The target is a DinB family protein from Bacillaceae.

Target sequence: MNKIELIIMNSNEVRRRSLNLWSSIPSEVLFHRVDSSSMTILEQVRHVLEAEYLYLEILKTRKSLPYSDDEPNPFNTRDFTTIQDEVDFAKPYRKNFLDFIMGLNEEDLENIKIDRSDVGYTRNLGDMLMRMAYHEAVHTGQLLRDMRALGLKRPHLWD

Starting minibinder sequence: MLDVARSLIDFDVFLYGLPPAPPPDADPDSPEARKRREALAFLARRALRYRRRGERAERRARRRR

Computed backbone of the complex, before any changes:
């Protein structure tokens, strides 16, 4: 298994666990906030899915996103309804993200630089790619905590 | 336990980035200071958009009960 295949495998396994978790969340708690400054459970799901769309733009342009509302983000134009609606909407963007990774050579992971010097760092492509599964897993932990705080039975994710 | 508000800020910084804070004695009108204020204003608008849509959806869910 080469490094590109390993990154894809890790992404797929993290998403499989996210989907198992998300499917277990009762519809009655989708709009729950831990406090007034918190995202709801459903907002967190969108946030995880939107991150792949936004991050892909960073990787393709090799620089930070602009701080601009000039071009609409397709994730920002929709009302919230259900987790399944969020997952379905995100499918083409997830495909684009995985297709980008599948098109890489292993040397690209070290040789391509993503210039985030405007926000204090520059990293190679491989470093940036490993962060996406990590980001999603952090949200899995937050959602498991939210479910515990609500007294909900949590699925067994660790197979 | 992670503060969810703090986690939202951290993850929006993960995606969009936030320019480093200027030194305490830096010119408040420097390009660096202005860029950081622009970033913070954008992140605040983005968080507010998420919240407004979430609150609308919550109100709709309550009315169906």
């Amino acid at each position: 298994m080469n490094k590109i295949e390993l990154i894809i495998m890790n992404s797929n396994e993290v998403r499989r666990r996210s989907l198992n978790l998300w499917s277990s969340i009762p519809s009655e708690v989708l709009f729950h906030r831990v406090d007034s400054s918190s995202m709801t459970i459903l907002e967190q799901v969108r946030h995880v899915l939107e991150a792949e769309y936004l991050y892909l733009e960073i990787l393709k342009t090799r620089k930070s996103l602009p701080y601009s509302d000039d071009e609409p983000n397709p994730f920002n134009t929709r009302d919230f309804t259900t987790i399944q609606d969020e997952v379905d909407f995100a499918k083409p963007y997830r495909k684009n993200f995985l297709d980008f990774i599948m098109g890489l050579n292993e040397e690209d992971l070290e040789n391509i630089k993503i210039d985030r010097s405007d926000v204090g760092y520059t990293r190679n492509l491989g470093d940036m790619l490993m962060r996406m599964a990590y980001h999603e897993a952090v949200h899995t932990g937050q959602l498991l905590r939210d479910m515990r705080a609500l007294g909900l039975k949590r699925p067994h994710l660790w197979d | 336990m992670l503060d969810v508000a703090r986690s939202l800020i951290d993850f929006d910084v993960f995606l969009y980035g936030l320019p480093p804070a200027p030194p305490p004695d830096a010119d408040p009108d420097s390009p660096e200071a202005r860029k950081r204020r622009e970033a913070l204003a954008f992140l605040a608008r983005r968080a507010l958009r998420y919240r407004r849509r979430g609150e609308r959806a919550e109100r709709r869910a309550r009315r169906r009960r």

All structures and changes in binding described here are computed predictions, not measurements.

## Mutant 1: P19N/R53E

The bottom line on P19N/R53E is far poorer predicted binding. In the starting binder, loop residue P19 rests against target V119. R53, in helix 2, forms a salt bridge with target D79, hydrogen-bonds to the N76 backbone and lies along T77, R78 and F80. Glutamate may be repelled by D79, but the mutant cannot be placed reliably and neither change is isolated.

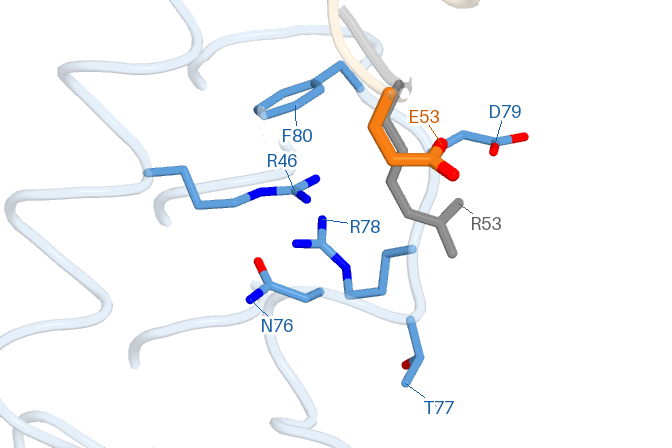
R53E with target R46, N76, T77, R78, D79 and F80 (old side chain gray, new one orange, target residues blue). In every panel, a dashed line is a polar contact in that particular model; the text counts only contacts that most of the models share.

## Mutant 2: F42L/G54Y

Set against the starting design, F42L/G54Y is predicted to be a much weaker binder. In helix 2, F42 covers target Y67, S68 and D69, while G54 only grazes the target near F80. The mutant's binding mode is uncertain. Leucine may cover less surface, or tyrosine may not fit where glycine sits.

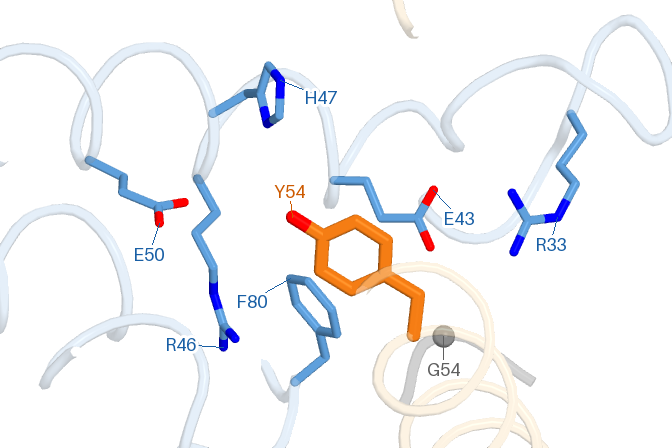
G54Y with target R33, E43, R46, H47, E50 and F80.

## Mutant 3: R56A

R56A is modelled to engage the target about as strongly as the starting design does. Helix 2 loses a salt bridge to target D79, and binder R60 settles against that residue. The bridge seems dispensable, perhaps because other arginines lie nearby. The change is not kept here.

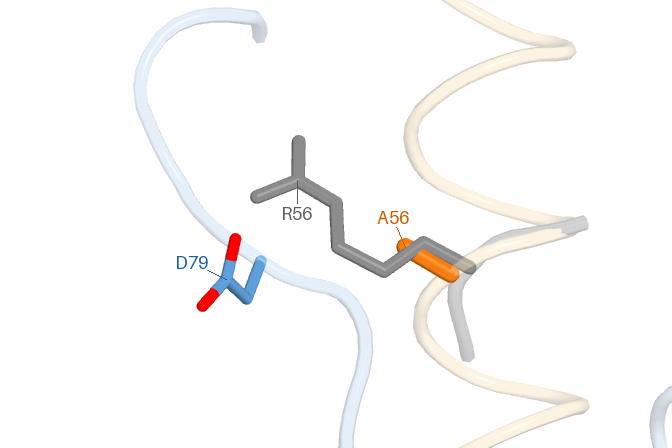
R56A with target D79.

## Mutant 4: E38Y/F42N

The predicted grip of E38Y/F42N is far looser than before. E38, in helix 2, originally just brushes target Y67, and no dependable complex emerges for the mutant. Both mutants that replace binder F42 fare badly, suggesting that its ring matters, although each carries a second change.

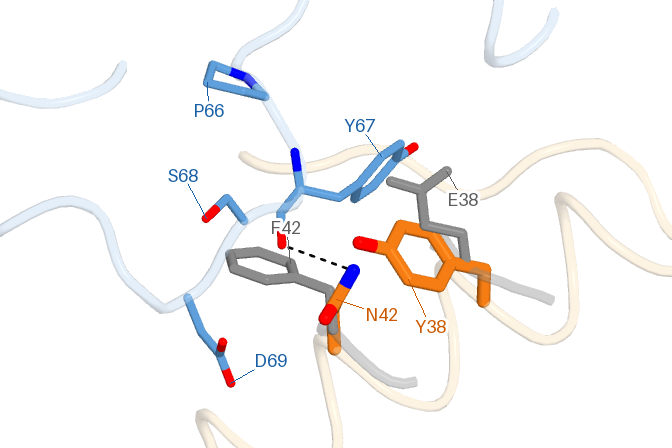
F42N and E38Y with target P66, Y67, S68 and D69.

## Mutant 5: Y50K

If Y50K were made, binding would be expected to improve. Y50, in helix 2, contacts target E43, R46, E50 and F80 and hydrogen-bonds to E50, whereas lysine only skims E43 and H47. Binder S7 and L15 gain contacts with target S37 and Y55, respectively, and binder R53 shifts from target R78 and F80 toward D79. A flexible, positive side chain may suit the nearby glutamates better than a bulky ring. This mutant becomes the best design so far.

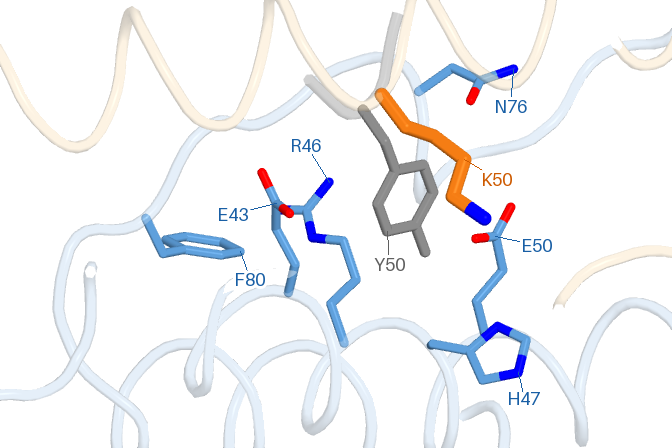
Y50K with target E43, R46, H47, E50, N76 and F80.

## Mutant 6: L15R/R46L

Applied to the best design so far, L15R/R46L is predicted to be detrimental to binding. L15, in helix 1, sits against target A51 and Y55. Arginine there keeps the backbone hydrogen bond to target R116 and pairs with target E50, while binder position 46 gives up its own bridge to E50. Binder F14 also loses target M132. The relocated bridge may not repay the cost of putting charge in a largely nonpolar patch.

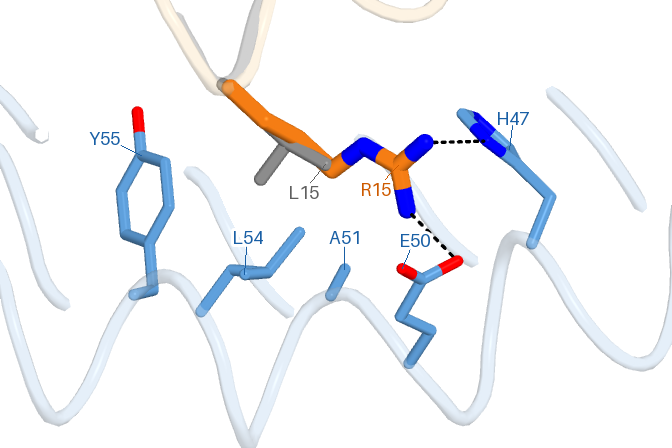
L15R with target H47, E50, A51, L54 and Y55.

## Mutant 7: L18F/A61N

For L18F/A61N, the net prediction is poorer binding. Loop position 18 hardly reaches target Y67 and V119 with either side chain. In helix 2, A61 touches target F31 and T81, but asparagine keeps only F31, and binder P19 loses target V119. These packing losses may account for the decline.

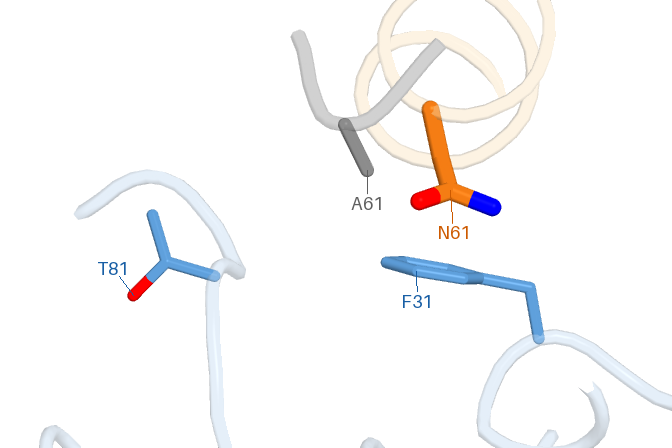
A61N with target F31 and T81.

## Mutant 8: A39R/R51E

Compared with the best design so far, A39R/R51E is a weaker binder in the model. Both changes lie in helix 2. R39 keeps alanine's contact with target Y67 and adds a salt bridge to D118. R51E ends a like-charge approach to target R33 but sacrifices packing there and a hydrogen bond to the S36 backbone. Binder Y16 and P20 lose target L54 and V119, respectively. Better charge matching apparently does not offset the losses.

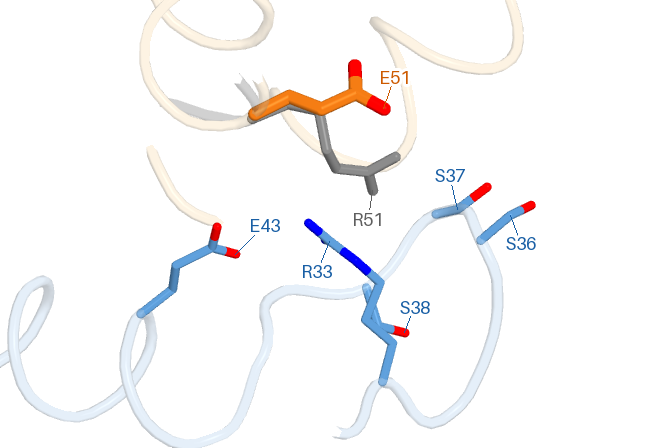
R51E with target R33, S36, S37, S38 and E43.

## Mutant 9: R46M/R53Q

R46M/R53Q is computed to engage the target less strongly than the best design so far does. Helix 2 gives up arginine bridges to target E50 and D79. Q53 instead hydrogen-bonds to target R46 and the R78 backbone, and binder K50 pairs with target E50, while binder F42 loses target D69. The replacements seem to be worth less than the original contacts.

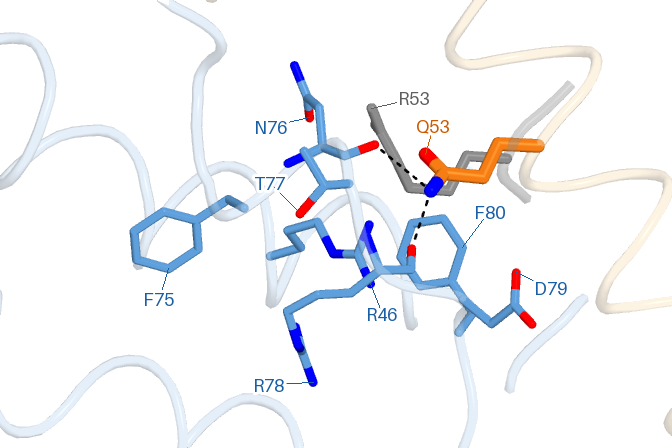
R53Q with target R46, F75, N76, T77, R78, D79 and F80.

## Mutant 10: A39L/R65L

The modelled hold of A39L/R65L on the target is looser than before. L39 still meets target Y67, and the binder's terminal residue 65 has little contact either way. Binder Y16, however, loses target L54 and its backbone hydrogen bond to Y67, and binder S7 loses target S37. As with A39R, extra bulk at position 39 may unsettle Y16, though neither change is tested alone.

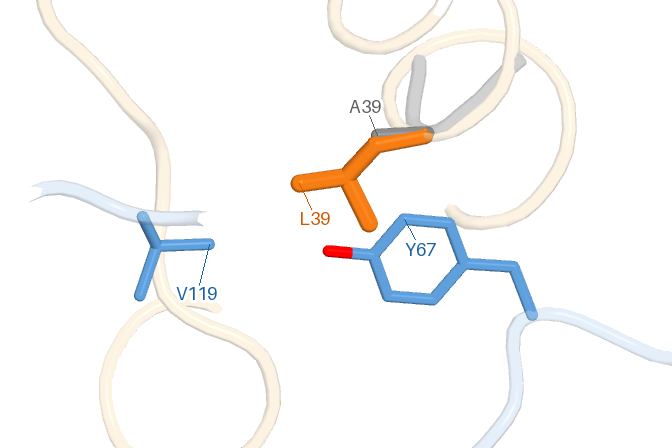
A39L with target Y67 and V119.

## Mutant 11: S7A/R65T

Making S7A/R65T would be expected to leave binding essentially untouched. In helix 1, alanine rests on target S37 as serine does, and position 65 loses only glancing contacts with target S27 and E28. Neither change is carried forward.

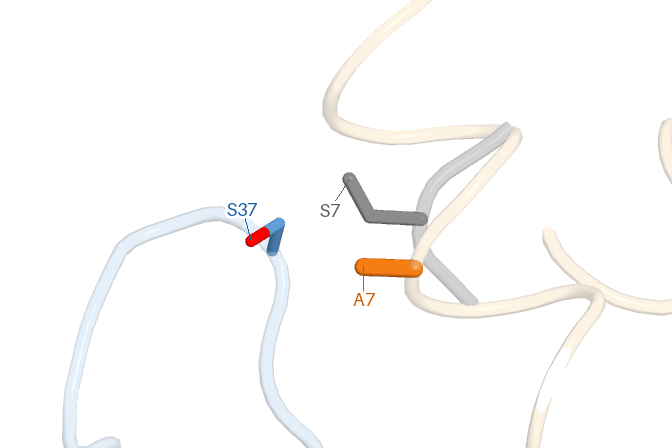
S7A with target S37.

## Mutant 12: L8Y/R56A

In this binder, L8Y/R56A is predicted to benefit binding. L8, in helix 1, touches target S38, whereas tyrosine reaches M39 and E43 and hydrogen-bonds to R33 and E43. Binder S7 gains a backbone hydrogen bond with target S37, and position 56 loses its bridge to target D79. R56A alone is neutral in the starting design, so the likelier contributor is tyrosine, whose hydroxyl suits these charged partners. Both changes are kept.

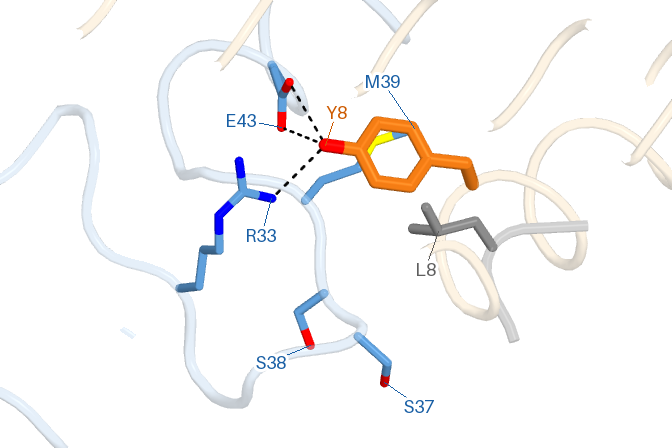
L8Y with target R33, S37, S38, M39 and E43.

## Mutant 13: R60L

The upshot of R60L is that predicted binding is about the same. R60, late in helix 2, lies against the like-charged target R78 and hydrogen-bonds to the D79 backbone, while leucine contacts T81 instead. Relief of repulsion may balance the lost bond. R60 stays.

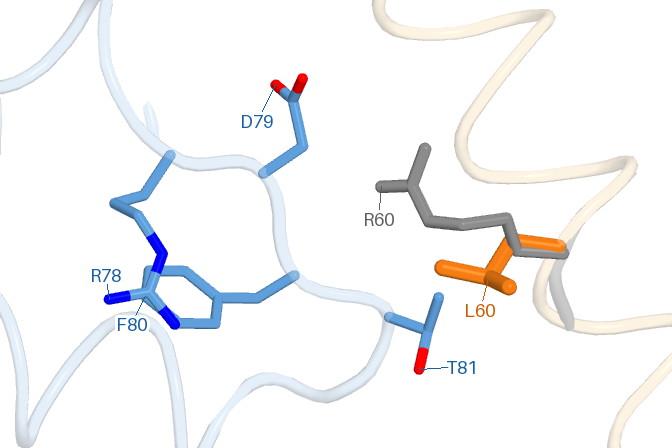
R60L with target R78, D79, F80 and T81.

## Mutant 14: Y8L/L18V

Set against the best design so far, Y8L/L18V is predicted to be a roughly equivalent binder. Position 8 loses its hydrogen bonds to target R33 and E43, and position 18 remains peripheral. Binder L15 gains packing against target L54 and Y55, which may compensate. Y8 therefore does not appear essential, but the mutant is not adopted.

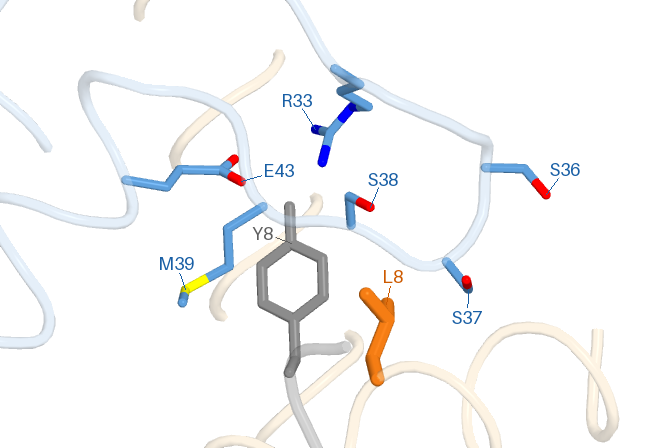
Y8L with target R33, S36, S37, S38, M39 and E43.

## Mutant 15: A5V/F11E

A5V/F11E is modelled to engage the target more strongly than the best design so far does. In helix 1, position 5 only brushes target S37 before and after. F11 contacts target M39, H47, H139 and Q142, and glutamate keeps all but Q142 while adding a hydrogen bond to H139. Binder P19 also gains target Y67. A carboxylate plausibly suits the histidines better than a phenyl ring, although F11E is not isolated. Both changes are kept.

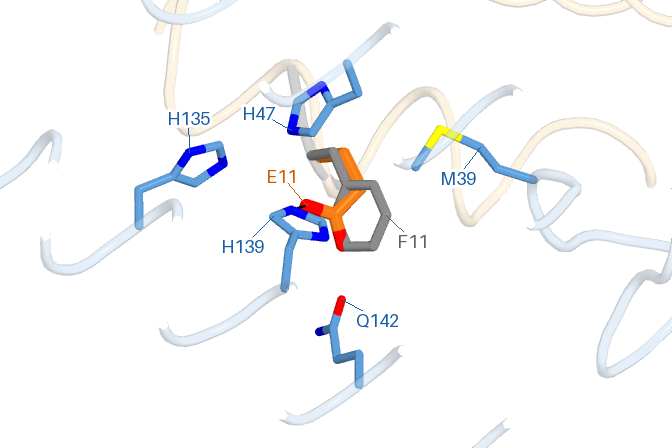
F11E with target M39, H47, H135, H139 and Q142.

## Mutant 16: Y16D

The predicted grip of Y16D is far looser than before. Y16, at the end of helix 1, nestles against target L54, L65 and Y67, with backbone hydrogen bonds to Y67 and R116. Aspartate retains only the R116 bond, and is probably too short and polar for this hydrophobic patch. Despite some gains elsewhere, binder F14 loses target Y55 and M132, and binder R46 loses its bridge to target E50. Y16 stays.

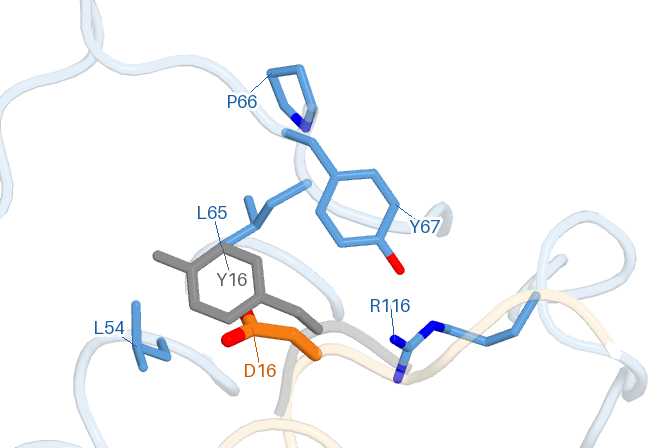
Y16D with target L54, L65, P66, Y67 and R116.

## What the predictions favor

The best design overall is mutant 15, which carries A5V/L8Y/F11E/Y50K/R56A. It is predicted to bind far better than the starting design, and its interface is modelled with confidence.

Final sequence: MLDVVRSYIDEDVFLYGLPPAPPPDADPDSPEARKRREALAFLARRALRKRRRGEAAERRARRRR

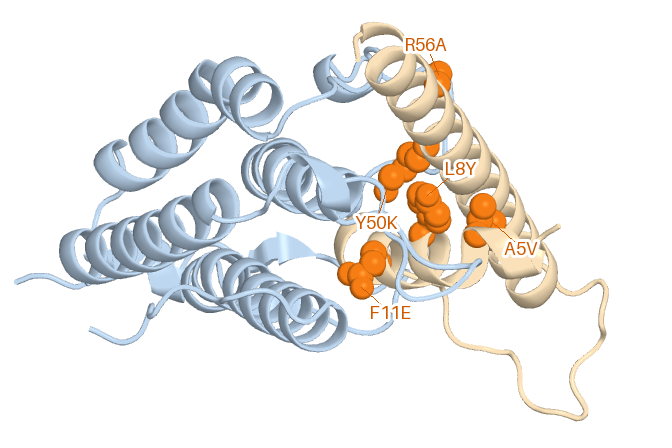
The final complex, with the target pale blue, the binder pale orange and side chains that differ from the start as orange spheres.

The predictions favor a hydrophobic core, with binder F14 against target Y55 and M132, binder L15 against target A51, and binder Y16 and F42 around target Y67. Only Y16 is tested in isolation. Around this core, they favor binder arginines at 46 and 53 facing target E50 and D79. Binder R45 and R49 pair with target D69 but are never varied.

The predicted gains come with lysine at binder position 50 and, less certainly, glutamate at 11 beside the target's histidines and tyrosine at 8 beside target R33 and E43. Binder positions 7, 56 and 60 tolerate the changes tried.

The clearest thing to avoid is aspartate at binder position 16. Paired changes also argue against replacing F42, putting charge at 15, adding bulk at 39 or 54, and removing the arginines at 46 and 53. A new salt bridge does not ensure better predicted binding when existing contacts are lost along with it.